How does a small protein grip a row of helices where greasy side chains lie among acidic ones? It has to cover the nonpolar patches without stranding a charge away from water. That is the problem posed by this target, an LXG domain-containing protein from Bacillaceae.

Target sequence: MTTKLDEKQFELVSQYVGMLDTIEEALNYVEASFTDLSKTEGDQVLSDVFMAIGQISESNPLLKELFDEEGIQKALTGFDTVTDQAWKLDRQLDNNEIKQSVVQENLSPAFSTWKTSIEIELKPYLTH

The starting design is a 64-residue minibinder with three helices: MRSAAELRRLLRRPVRDLGRSVRETAESSGLAGVLRSSDGRAGRREFERFAEPARRIYGFPPPQ

Folding the sequences together gives this model.
Amino acid sequence: MTTKLDEKQFELVSQYVGMLDTIEEALNYVEASFTDLSKTEGDQVLSDVFMAIGQISESNPLLKELFDEEGIQKALTGFDTVTDQAWKLDRQLDNNEIKQSVVQENLSPAFSTWKTSIEIELKPYLTH
Amino acid sequence: MRSAAELRRLLRRPVRDLGRSVRETAESSGLAGVLRSSDGRAGRREFERFAEPARRIYGFPPPQ
């Protein structure tokens, strides 16, 4: 297996990794919005976080075909820990107590942990 | 901390761009079938439907 990516693969991995910091920052905004009344767009931002989580999940099967490395395979599969937490909010988005609890205690920590694991595996491929 | 409007812009465009890159790479590599066989529970469309109630409440258009 080559450690070099062609142009399309490099762009794909760069876009995938490049959105992770934004998702983490968006989750931080959502968390702050539960207690800071000047942050009125928490639900809108959370909805876009779900859109981004969905796109990552839809992208993972292709990445699994492009990379044979066991560490990458495990990190990609590990995204299930994030989606499992997101699913706890199914039909609960009108319940602010549950929404706050799940985002703060489950979703945001799971995403941060997964982000670290996938970045360790993919960022080396993005050297200039 | 970035504003909500900025964060949403910084999320929406990369989601669209990544979706396009995934489709293009899968097609050029002969792997388009992989995208159709992904777990439906974890697919982008399942998460878009999952978030649909929040979108109706706050007036976001559904994705096309």

All structures and effects on binding described here come from computed models of the complex, not from measurements. Each mutant is compared with the parent, meaning the best design so far, and its changes are kept only if it improves on that parent.

Q: What comes of changing alanine 4 to valine and valine 22 to tryptophan, both in the binder's first helix?

A: Predicted binding is sharply reduced. In the parent, Ala4 rests against target Tyr29 and Glu41, and Val22 fits among target Leu12, Ser59 and Leu62. The mutant cannot be placed reliably on the target, so its contacts are unknown. Tryptophan may be too large for the space, though either change could be responsible.

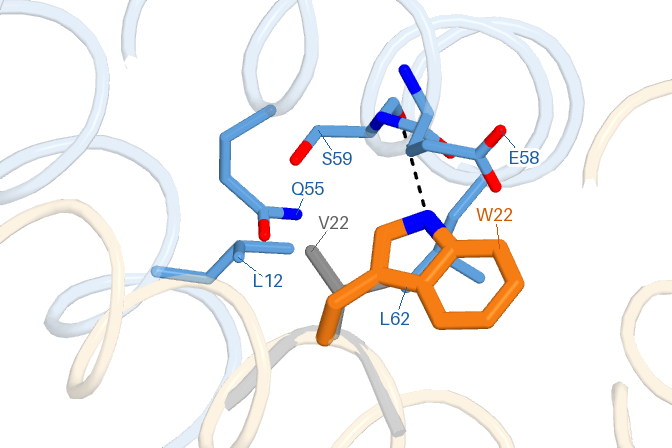
Valine 22 to tryptophan, with the old side chain in gray, the new one in orange, and target residues including Leu12, Ser59 and Leu62 in blue. These views use one predicted model apiece and draw its polar contacts as dashes; the text counts only contacts that most of the models share.

Q: What about arginine 41 to isoleucine and glycine 43 to leucine, in the third helix?

A: Predicted binding is essentially unchanged. Binder Arg41 has no steady partner, and isoleucine only grazes target Glu58. Leucine, like the glycine it replaces, merely brushes target Ser57. These positions seem too peripheral for added nonpolar surface to pay.

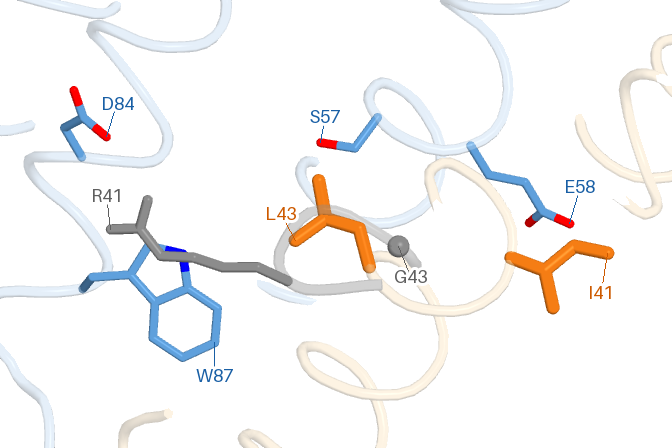
Glycine 43 to leucine and arginine 41 to isoleucine, with target Ser57, Glu58, Asp84 and Trp87.

Q: In the binder's terminal loops, what happens on changing arginine 2 to lysine and phenylalanine 60 to methionine?

A: The predicted effect is neutral. Lysine preserves the positive charge and the salt bridge to target Glu25, although arginine's packing there is lost. Methionine lies against target Met51 where phenylalanine lay against Ser47, apparently an even trade.

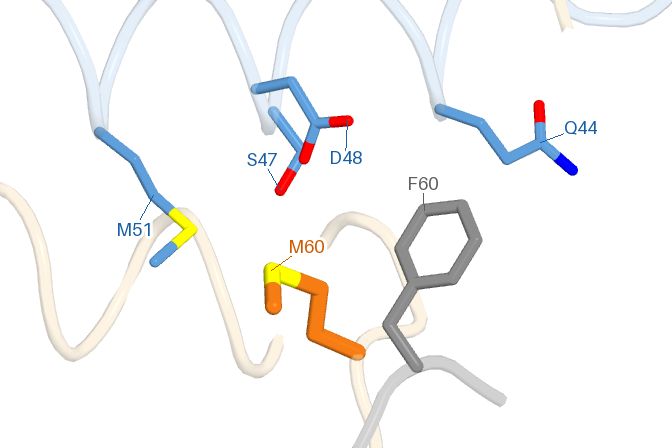
Phenylalanine 60 to methionine, near target Ser47 and Met51.

Q: How does a mutant with valine 22 to phenylalanine and phenylalanine 50 to valine fare?

A: It is a poorer predicted binder. In the third helix, the parent's Phe50 spreads over target Phe50, Ala86, Trp87, Leu89 and Asp90, of which valine reaches only Phe50 and Trp87. The new ring at binder position 22 exchanges target Leu12 for Glu58. Thinner packing at one site and awkward bulk at the other may both contribute.

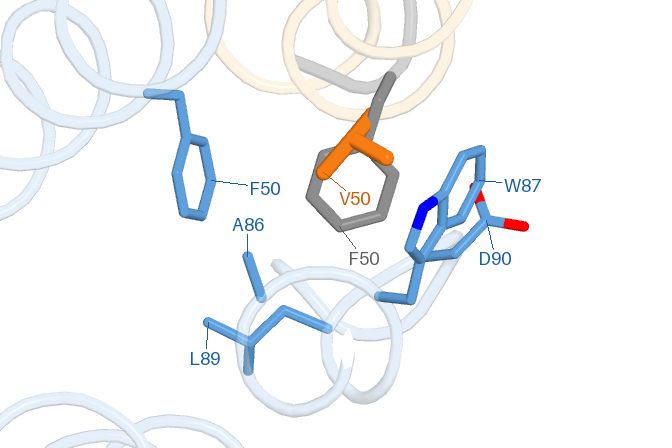
Phenylalanine 50 to valine, with target Phe50, Ala86, Trp87, Leu89 and Asp90.

Q: What follows from proline 14 to arginine, phenylalanine 50 to leucine, alanine 54 to methionine and tyrosine 58 to asparagine?

A: Predicted binding is improved, and this mutant becomes the parent. Binder Pro14 hardly reaches target Met19, whereas arginine lies along Gly18, Met19 and Thr22, hydrogen bonding to Thr22 and the Gly18 backbone. Removing proline may also steady the first helix. Binder Ala54 only skims target Leu93, while the long, flexible methionine settles among Leu46, Ser47, Phe50 and Leu93.

Binder Leu50 retains target Phe50, Trp87 and Asp90, and Asn58 gives up tyrosine's hydrogen bond to target Asp43. The new packing at positions 14 and 54 is a plausible source of the gain, but no change is tested alone.

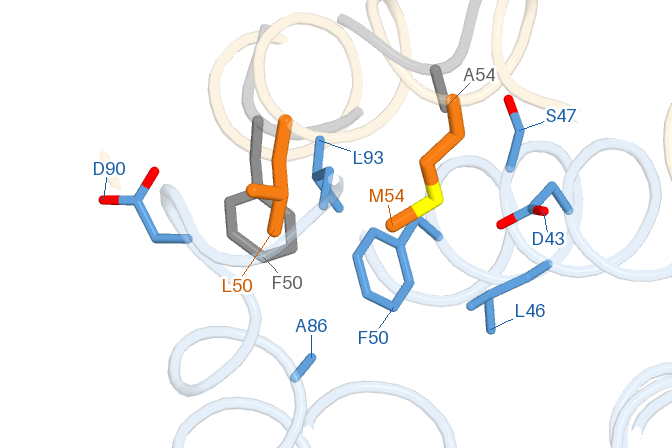
Phenylalanine 50 to leucine and alanine 54 to methionine, with target Leu46, Ser47, Phe50, Asp90 and Leu93.

Q: What is the effect of glycine 40 to alanine, proline 53 to arginine and isoleucine 57 to arginine, all in the third helix?

A: These changes are expected to help, and all are carried forward. Where proline touched target Leu93, binder Arg53 forms a salt bridge with target Asp90. Binder Arg57 only brushes target Leu93 and Asp94, losing isoleucine's packing and a backbone hydrogen bond to target Gln44. Alanine comes lightly against target Glu58 and Pro61, where glycine had no steady contact. The benefit may come from charge pairing and from replacing glycine and proline, both poor helix formers.

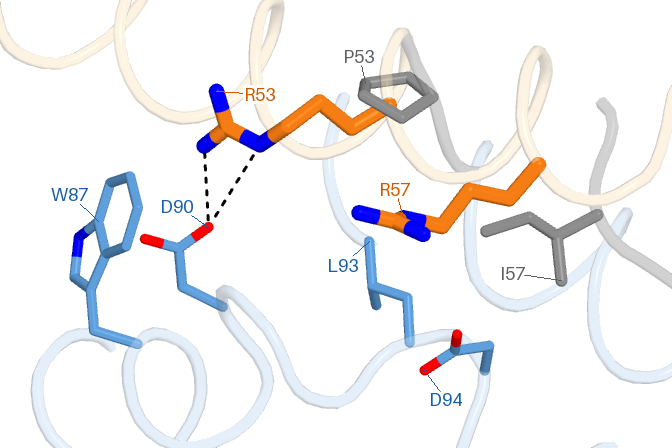
Isoleucine 57 to arginine and proline 53 to arginine near target Asp90, Leu93 and Asp94, with the old binder overlaid on the new pose.

Q: How does the calculation treat alanine 26 to serine with phenylalanine 47 to arginine?

A: It disfavors the pair. Binder Phe47 covers a largely nonpolar patch made of target Phe50, Ile53, Gly54, Thr83, Ala86 and Trp87. Arginine keeps only Gly54 of these and forms a salt bridge with target Glu58. Serine touches target Leu62 just as alanine does, so the likelier cost is uncovering that patch.

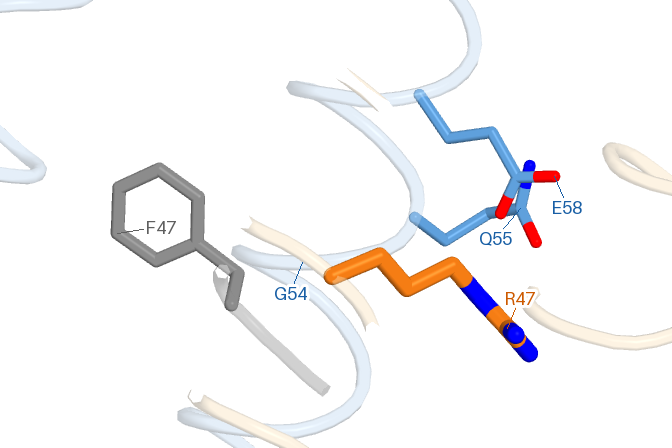
Phenylalanine 47 to arginine near target Gly54, Gln55 and Glu58, with the old binder superimposed on the new pose.

Q: What if the changes are arginine 8 to tyrosine, arginine 12 to leucine and leucine 31 to glutamate?

A: The predicted effect is negative. Both first-helix arginines form salt bridges with target Asp48; tyrosine only leans on it, and leucine finds no lasting partner. In the second helix, Leu31 sits against target Leu62, Glu65 and Leu66, while glutamate leaves the leucines and puts its charge beside Glu65. Lost attraction and new repulsion probably add up.

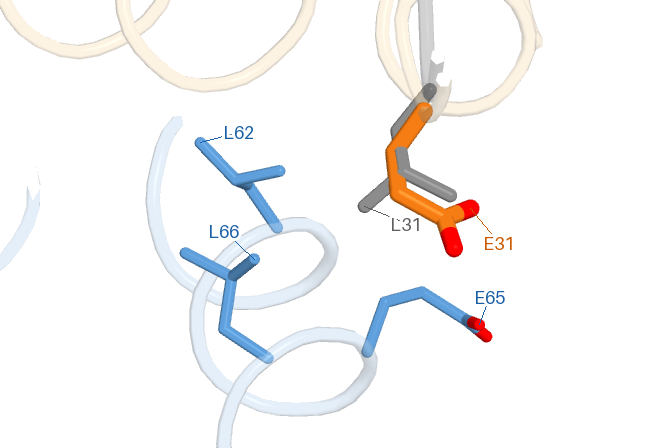
Leucine 31 to glutamate, with target Leu62, Glu65 and Leu66.

Q: Where do glutamate 24 to tyrosine and alanine 26 to isoleucine, late in the first helix, leave the design?

A: Predicted binding is reduced. Tyrosine touches target Lys8 but cannot replace glutamate's salt bridge to it. Isoleucine keeps alanine's contact with target Leu62, yet binder Leu31 loses its hold on target Leu62 and Leu66, suggesting that the larger side chain displaces a neighbor.

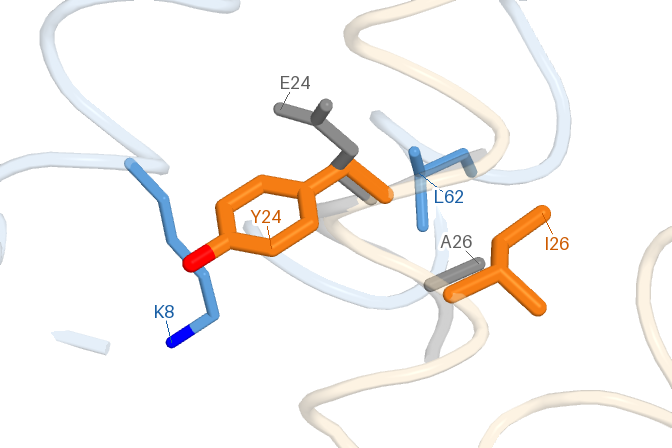
Alanine 26 to isoleucine and glutamate 24 to tyrosine, with target Lys8 and Leu62.

Q: What do aspartate 39 to glutamate and phenylalanine 60 to glutamate do?

A: They give a better predicted binder, which becomes the parent. Binder Asp39 has no steady contact, but the longer glutamate reaches target Pro61. In the tail, Glu60 keeps phenylalanine's contact with target Gln44 and drops Ser47. Elsewhere, binder Arg8 gains a hydrogen bond to the backbone of target Gln44. These modest shifts do not clearly explain the improvement.

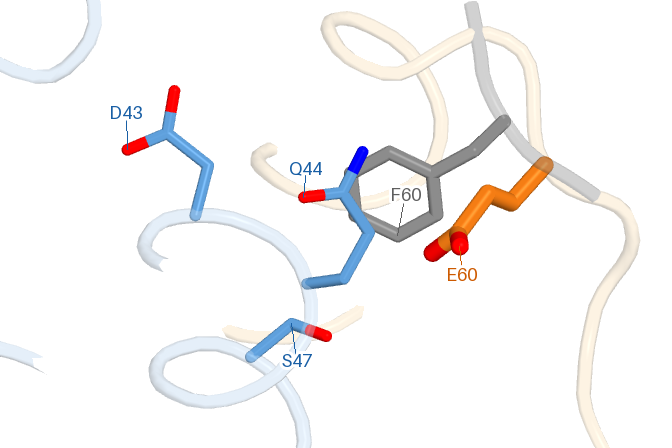
Phenylalanine 60 to glutamate, with target Asp43, Gln44 and Ser47.

Q: What results from leucine 11 to tyrosine, arginine 14 to tyrosine, serine 29 to methionine and alanine 40 to histidine?

A: The combination is strongly disfavored by the calculation. Binder Leu11 nestles between two target helices, among Thr22, Ile23, Ala26, Asp48 and Val49. Tyrosine lies instead against target Asp48, Met51 and Ala52, as though it cannot fit the recess. Binder Tyr14 also loses arginine's hydrogen bond to target Thr22. Methionine firms up a contact with target Leu66, and histidine adds a hydrogen bond to the backbone of target Glu58, but these apparently cannot compensate.

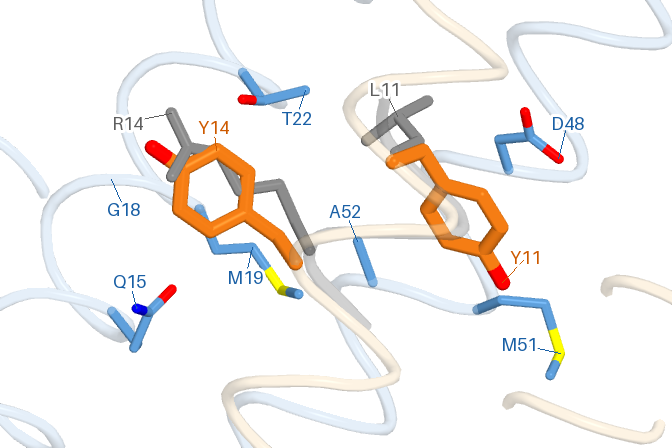
Leucine 11 to tyrosine and arginine 14 to tyrosine, with target Met19, Thr22, Asp48, Met51 and Ala52.

Q: How about leucine 7 to tyrosine and serine 28 to glutamate, toward opposite ends of the first helix?

A: Predicted binding stays about level. Tyrosine keeps leucine's contacts with target Glu25, Ala26 and Tyr29 and adds Val45, so there seems to be room for a ring. Glutamate, like serine, touches target Lys8, but it also approaches the target's negatively charged Asp6, which may cancel any attraction.

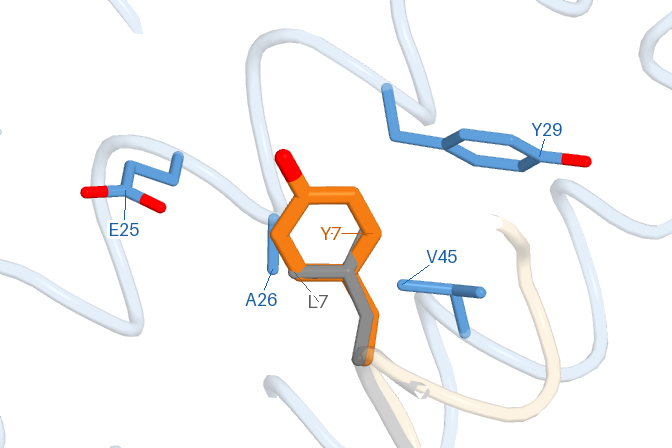
Leucine 7 to tyrosine, with target Glu25, Ala26, Tyr29 and Val45.

Q: And if serine 28 to glutamate is paired with valine 15 to leucine?

A: The calculation has no real preference. Binder Glu28 again sits near target Lys8 and Asp6. Leucine keeps valine's contacts with target Met19 and Gln55 and swaps Ala52 for Met51, while binder Leu11 slips off target Ala26 and Val49. The extra bulk seems to rearrange the packing without improving it.

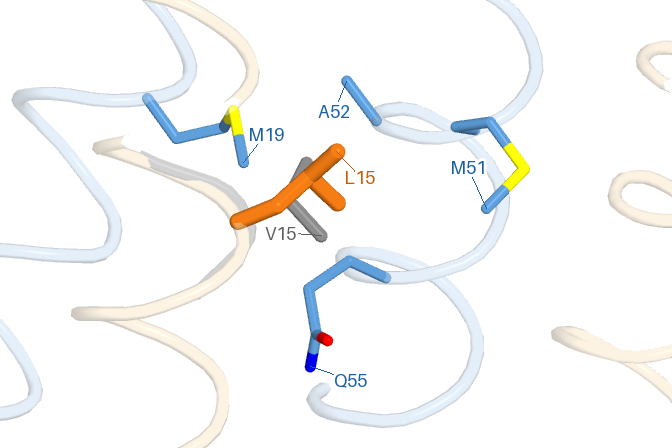
Valine 15 to leucine, with target Met19, Met51, Ala52 and Gln55.

Q: In the third helix, what comes of glutamate 46 to alanine, phenylalanine 47 to tyrosine, glutamate 48 to aspartate and asparagine 58 to tyrosine?

A: This set is expected to hurt. Binder Tyr47 gains a hydrogen bond to target Trp87 but loses phenylalanine's contact with Ala86, and the shorter aspartate no longer reaches target Met51. Binder positions 46 and 58 keep their target partners, Trp87 for the former and Asp43 and Gln44 for the latter. A hydroxyl may suit the nonpolar patch poorly, though its effect cannot be separated from the rest.

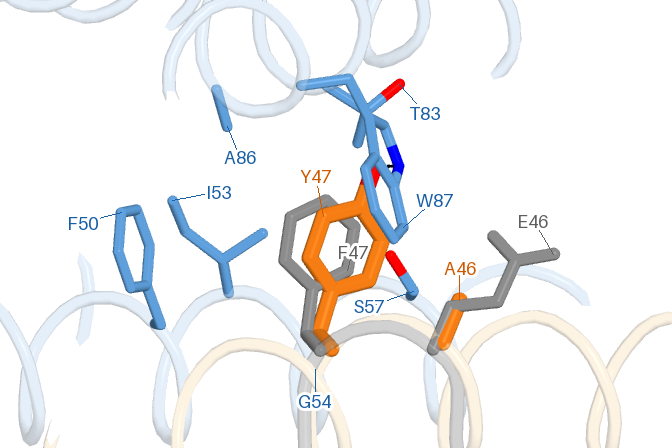
Phenylalanine 47 to tyrosine and glutamate 46 to alanine, with target Ile53, Gly54, Thr83, Ala86 and Trp87.

Q: What happens with leucine 18 to alanine and serine 28 to glutamate?

A: There is little predicted effect. In the middle of the first helix, Leu18 touches target Gln15, Tyr16, Met19 and Gln55, and alanine retains only Met19. Binder Glu28 behaves as before. Binder Asp17 and Ser21 pick up target Gln15 and Glu11 respectively, but the contacts do not fully explain why so much packing can be spared.

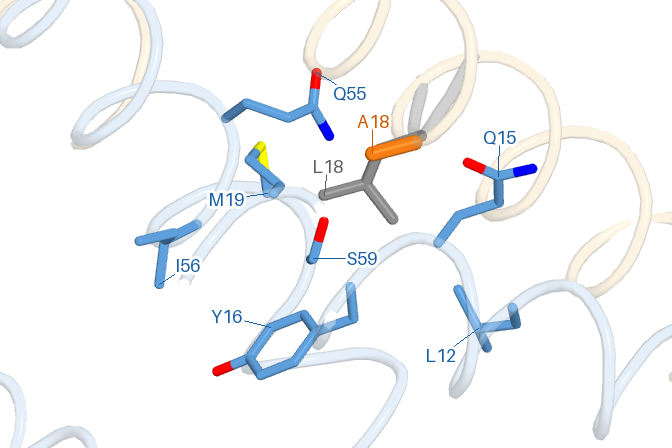
Leucine 18 to alanine, with target Gln15, Tyr16, Met19 and Gln55.

Q: How does valine 15 to leucine fare alongside serine 29 to alanine?

A: The mutant is about as good a predicted binder as the parent. Leucine again trades target Ala52 for Met51, and binder Leu11 again loses part of its packing. Serine and alanine both just graze target Leu66, so the hydroxyl probably matters little.

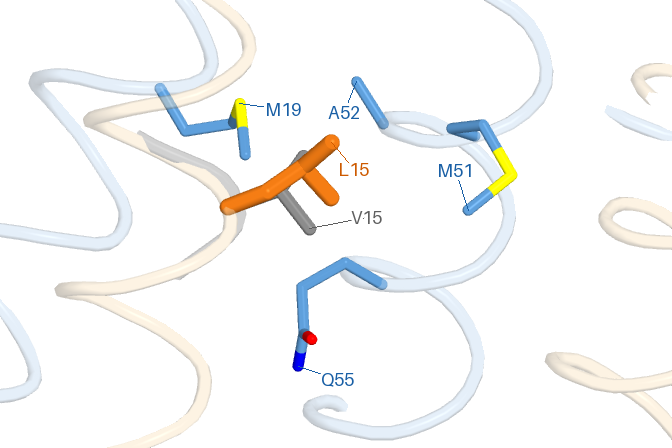
Valine 15 to leucine, beside target Met19, Met51, Ala52 and Gln55.

Q: What is the effect of leucine 11 to tyrosine with aspartate 17 to asparagine?

A: Predicted binding is reduced. Tyrosine once more abandons leucine's recess by target Ile23, Ala26 and Val49 for Met51 and Ala52, and binder Arg8 loses its hydrogen bond to target Gln44. Asparagine simply draws closer to target Gln15. Seeing the same displacement with different accompanying changes strengthens the inference that tyrosine fits poorly at position 11.

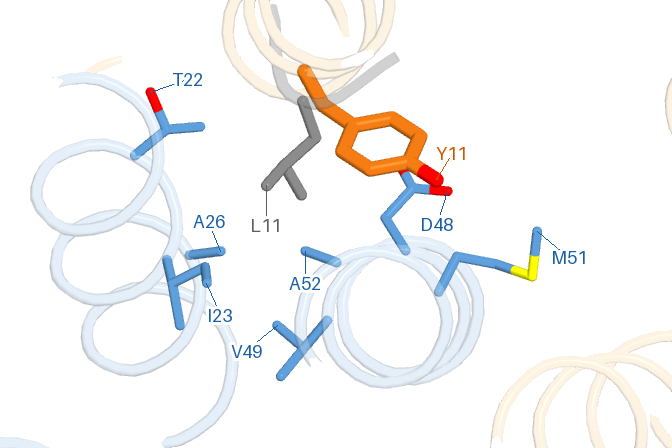
Leucine 11 to tyrosine, with target Ile23, Ala26, Val49, Met51 and Ala52.

Q: What about aspartate 17 to serine, glutamate 39 to tyrosine and phenylalanine 47 to leucine?

A: The result is a poorer predicted binder. Leucine holds target Ile53 and Gly54 but misses Thr83, Ala86 and Trp87, which phenylalanine also spans. Tyrosine loses glutamate's contact with target Pro61, while serine, like aspartate, scarcely meets target Gln15. Being nonpolar may not be enough at position 47, where the ring's breadth seems to count.

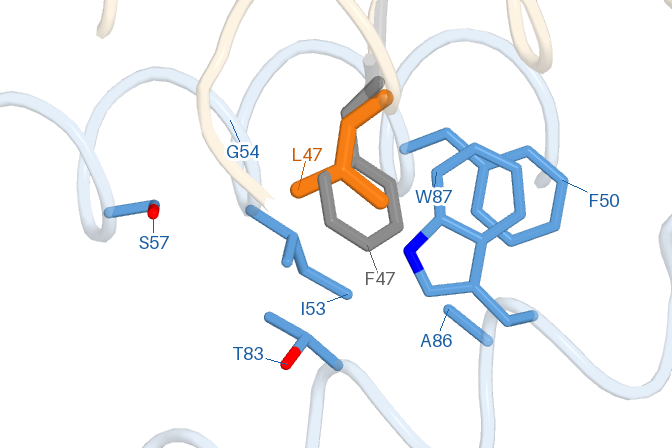
Phenylalanine 47 to leucine, with target Ile53, Gly54, Thr83, Ala86 and Trp87.

Q: What follows from valine 15 to threonine, leucine 50 to phenylalanine and arginine 57 to leucine?

A: Predicted binding is much the same. Threonine keeps target Gln55 but loses Met19 and Ala52. The restored phenylalanine adds target Ala86 to leucine's contacts, while binder Phe47 loses target Trp87. Binder Leu57 gives up arginine's hydrogen bond to the backbone of target Leu93 but removes a positive charge near target Lys99. Gains and losses may balance.

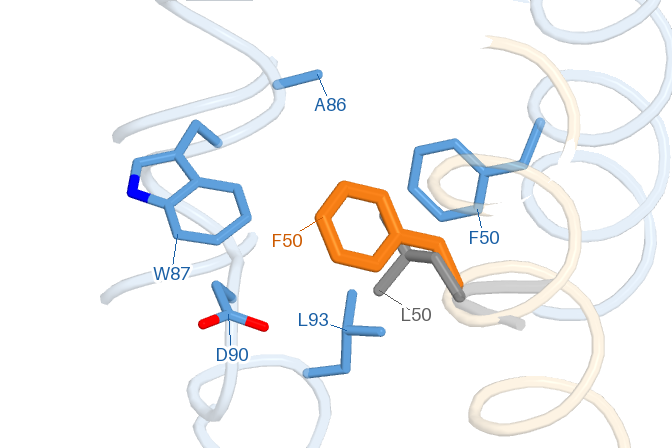
Leucine 50 to phenylalanine, with target Phe50, Ala86, Trp87, Asp90 and Leu93.

The best design is therefore the last parent, a far better predicted binder than the start. It combines proline 14 to arginine, aspartate 39 to glutamate, glycine 40 to alanine, phenylalanine 50 to leucine, proline 53 to arginine, alanine 54 to methionine, isoleucine 57 to arginine, tyrosine 58 to asparagine and phenylalanine 60 to glutamate. Its interface is modelled with confidence.

Final sequence: MRSAAELRRLLRRRVRDLGRSVRETAESSGLAGVLRSSEARAGRREFERLAERMRRRNGEPPPQ

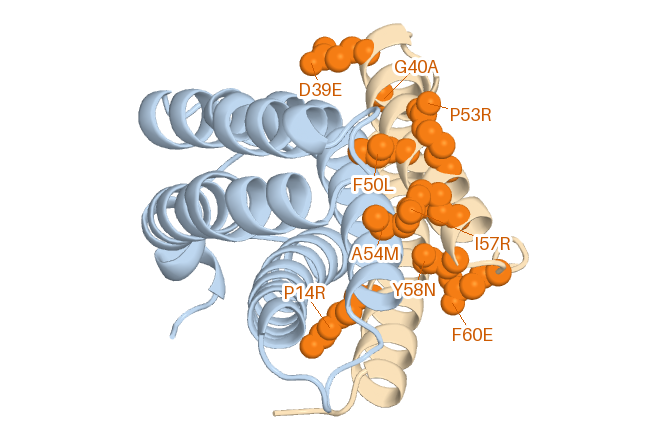
The final complex, with the target in pale blue, the binder in pale orange, and side chains that differ from the start as orange spheres.

For this target, the predictions favor closely fitted nonpolar side chains bordered by complementary charges. On the binder's first two helices, that means leucine at 11, compact valine and alanine at 22 and 26, and leucine at 31. On the third, it means phenylalanine at 47, leucine or phenylalanine at 50 and methionine at 54, covering the surface around target Phe50, Trp87 and Leu93. Around these, the favored designs set binder Arg8 and Arg12 against target Asp48, binder Arg14 against target Thr22, and binder Arg53 against target Asp90. Binder positions 7, 15 and 18 appear more forgiving.

Because the changes come in groups, each single preference is an inference. With that caution, the predictions argue against aromatic rings at binder positions 11 and 22, replacing the phenylalanine at 47, shrinking position 50 to valine, keeping prolines inside the contacting helices, stripping the salt bridges to target Asp48, and placing an acid beside target Glu65.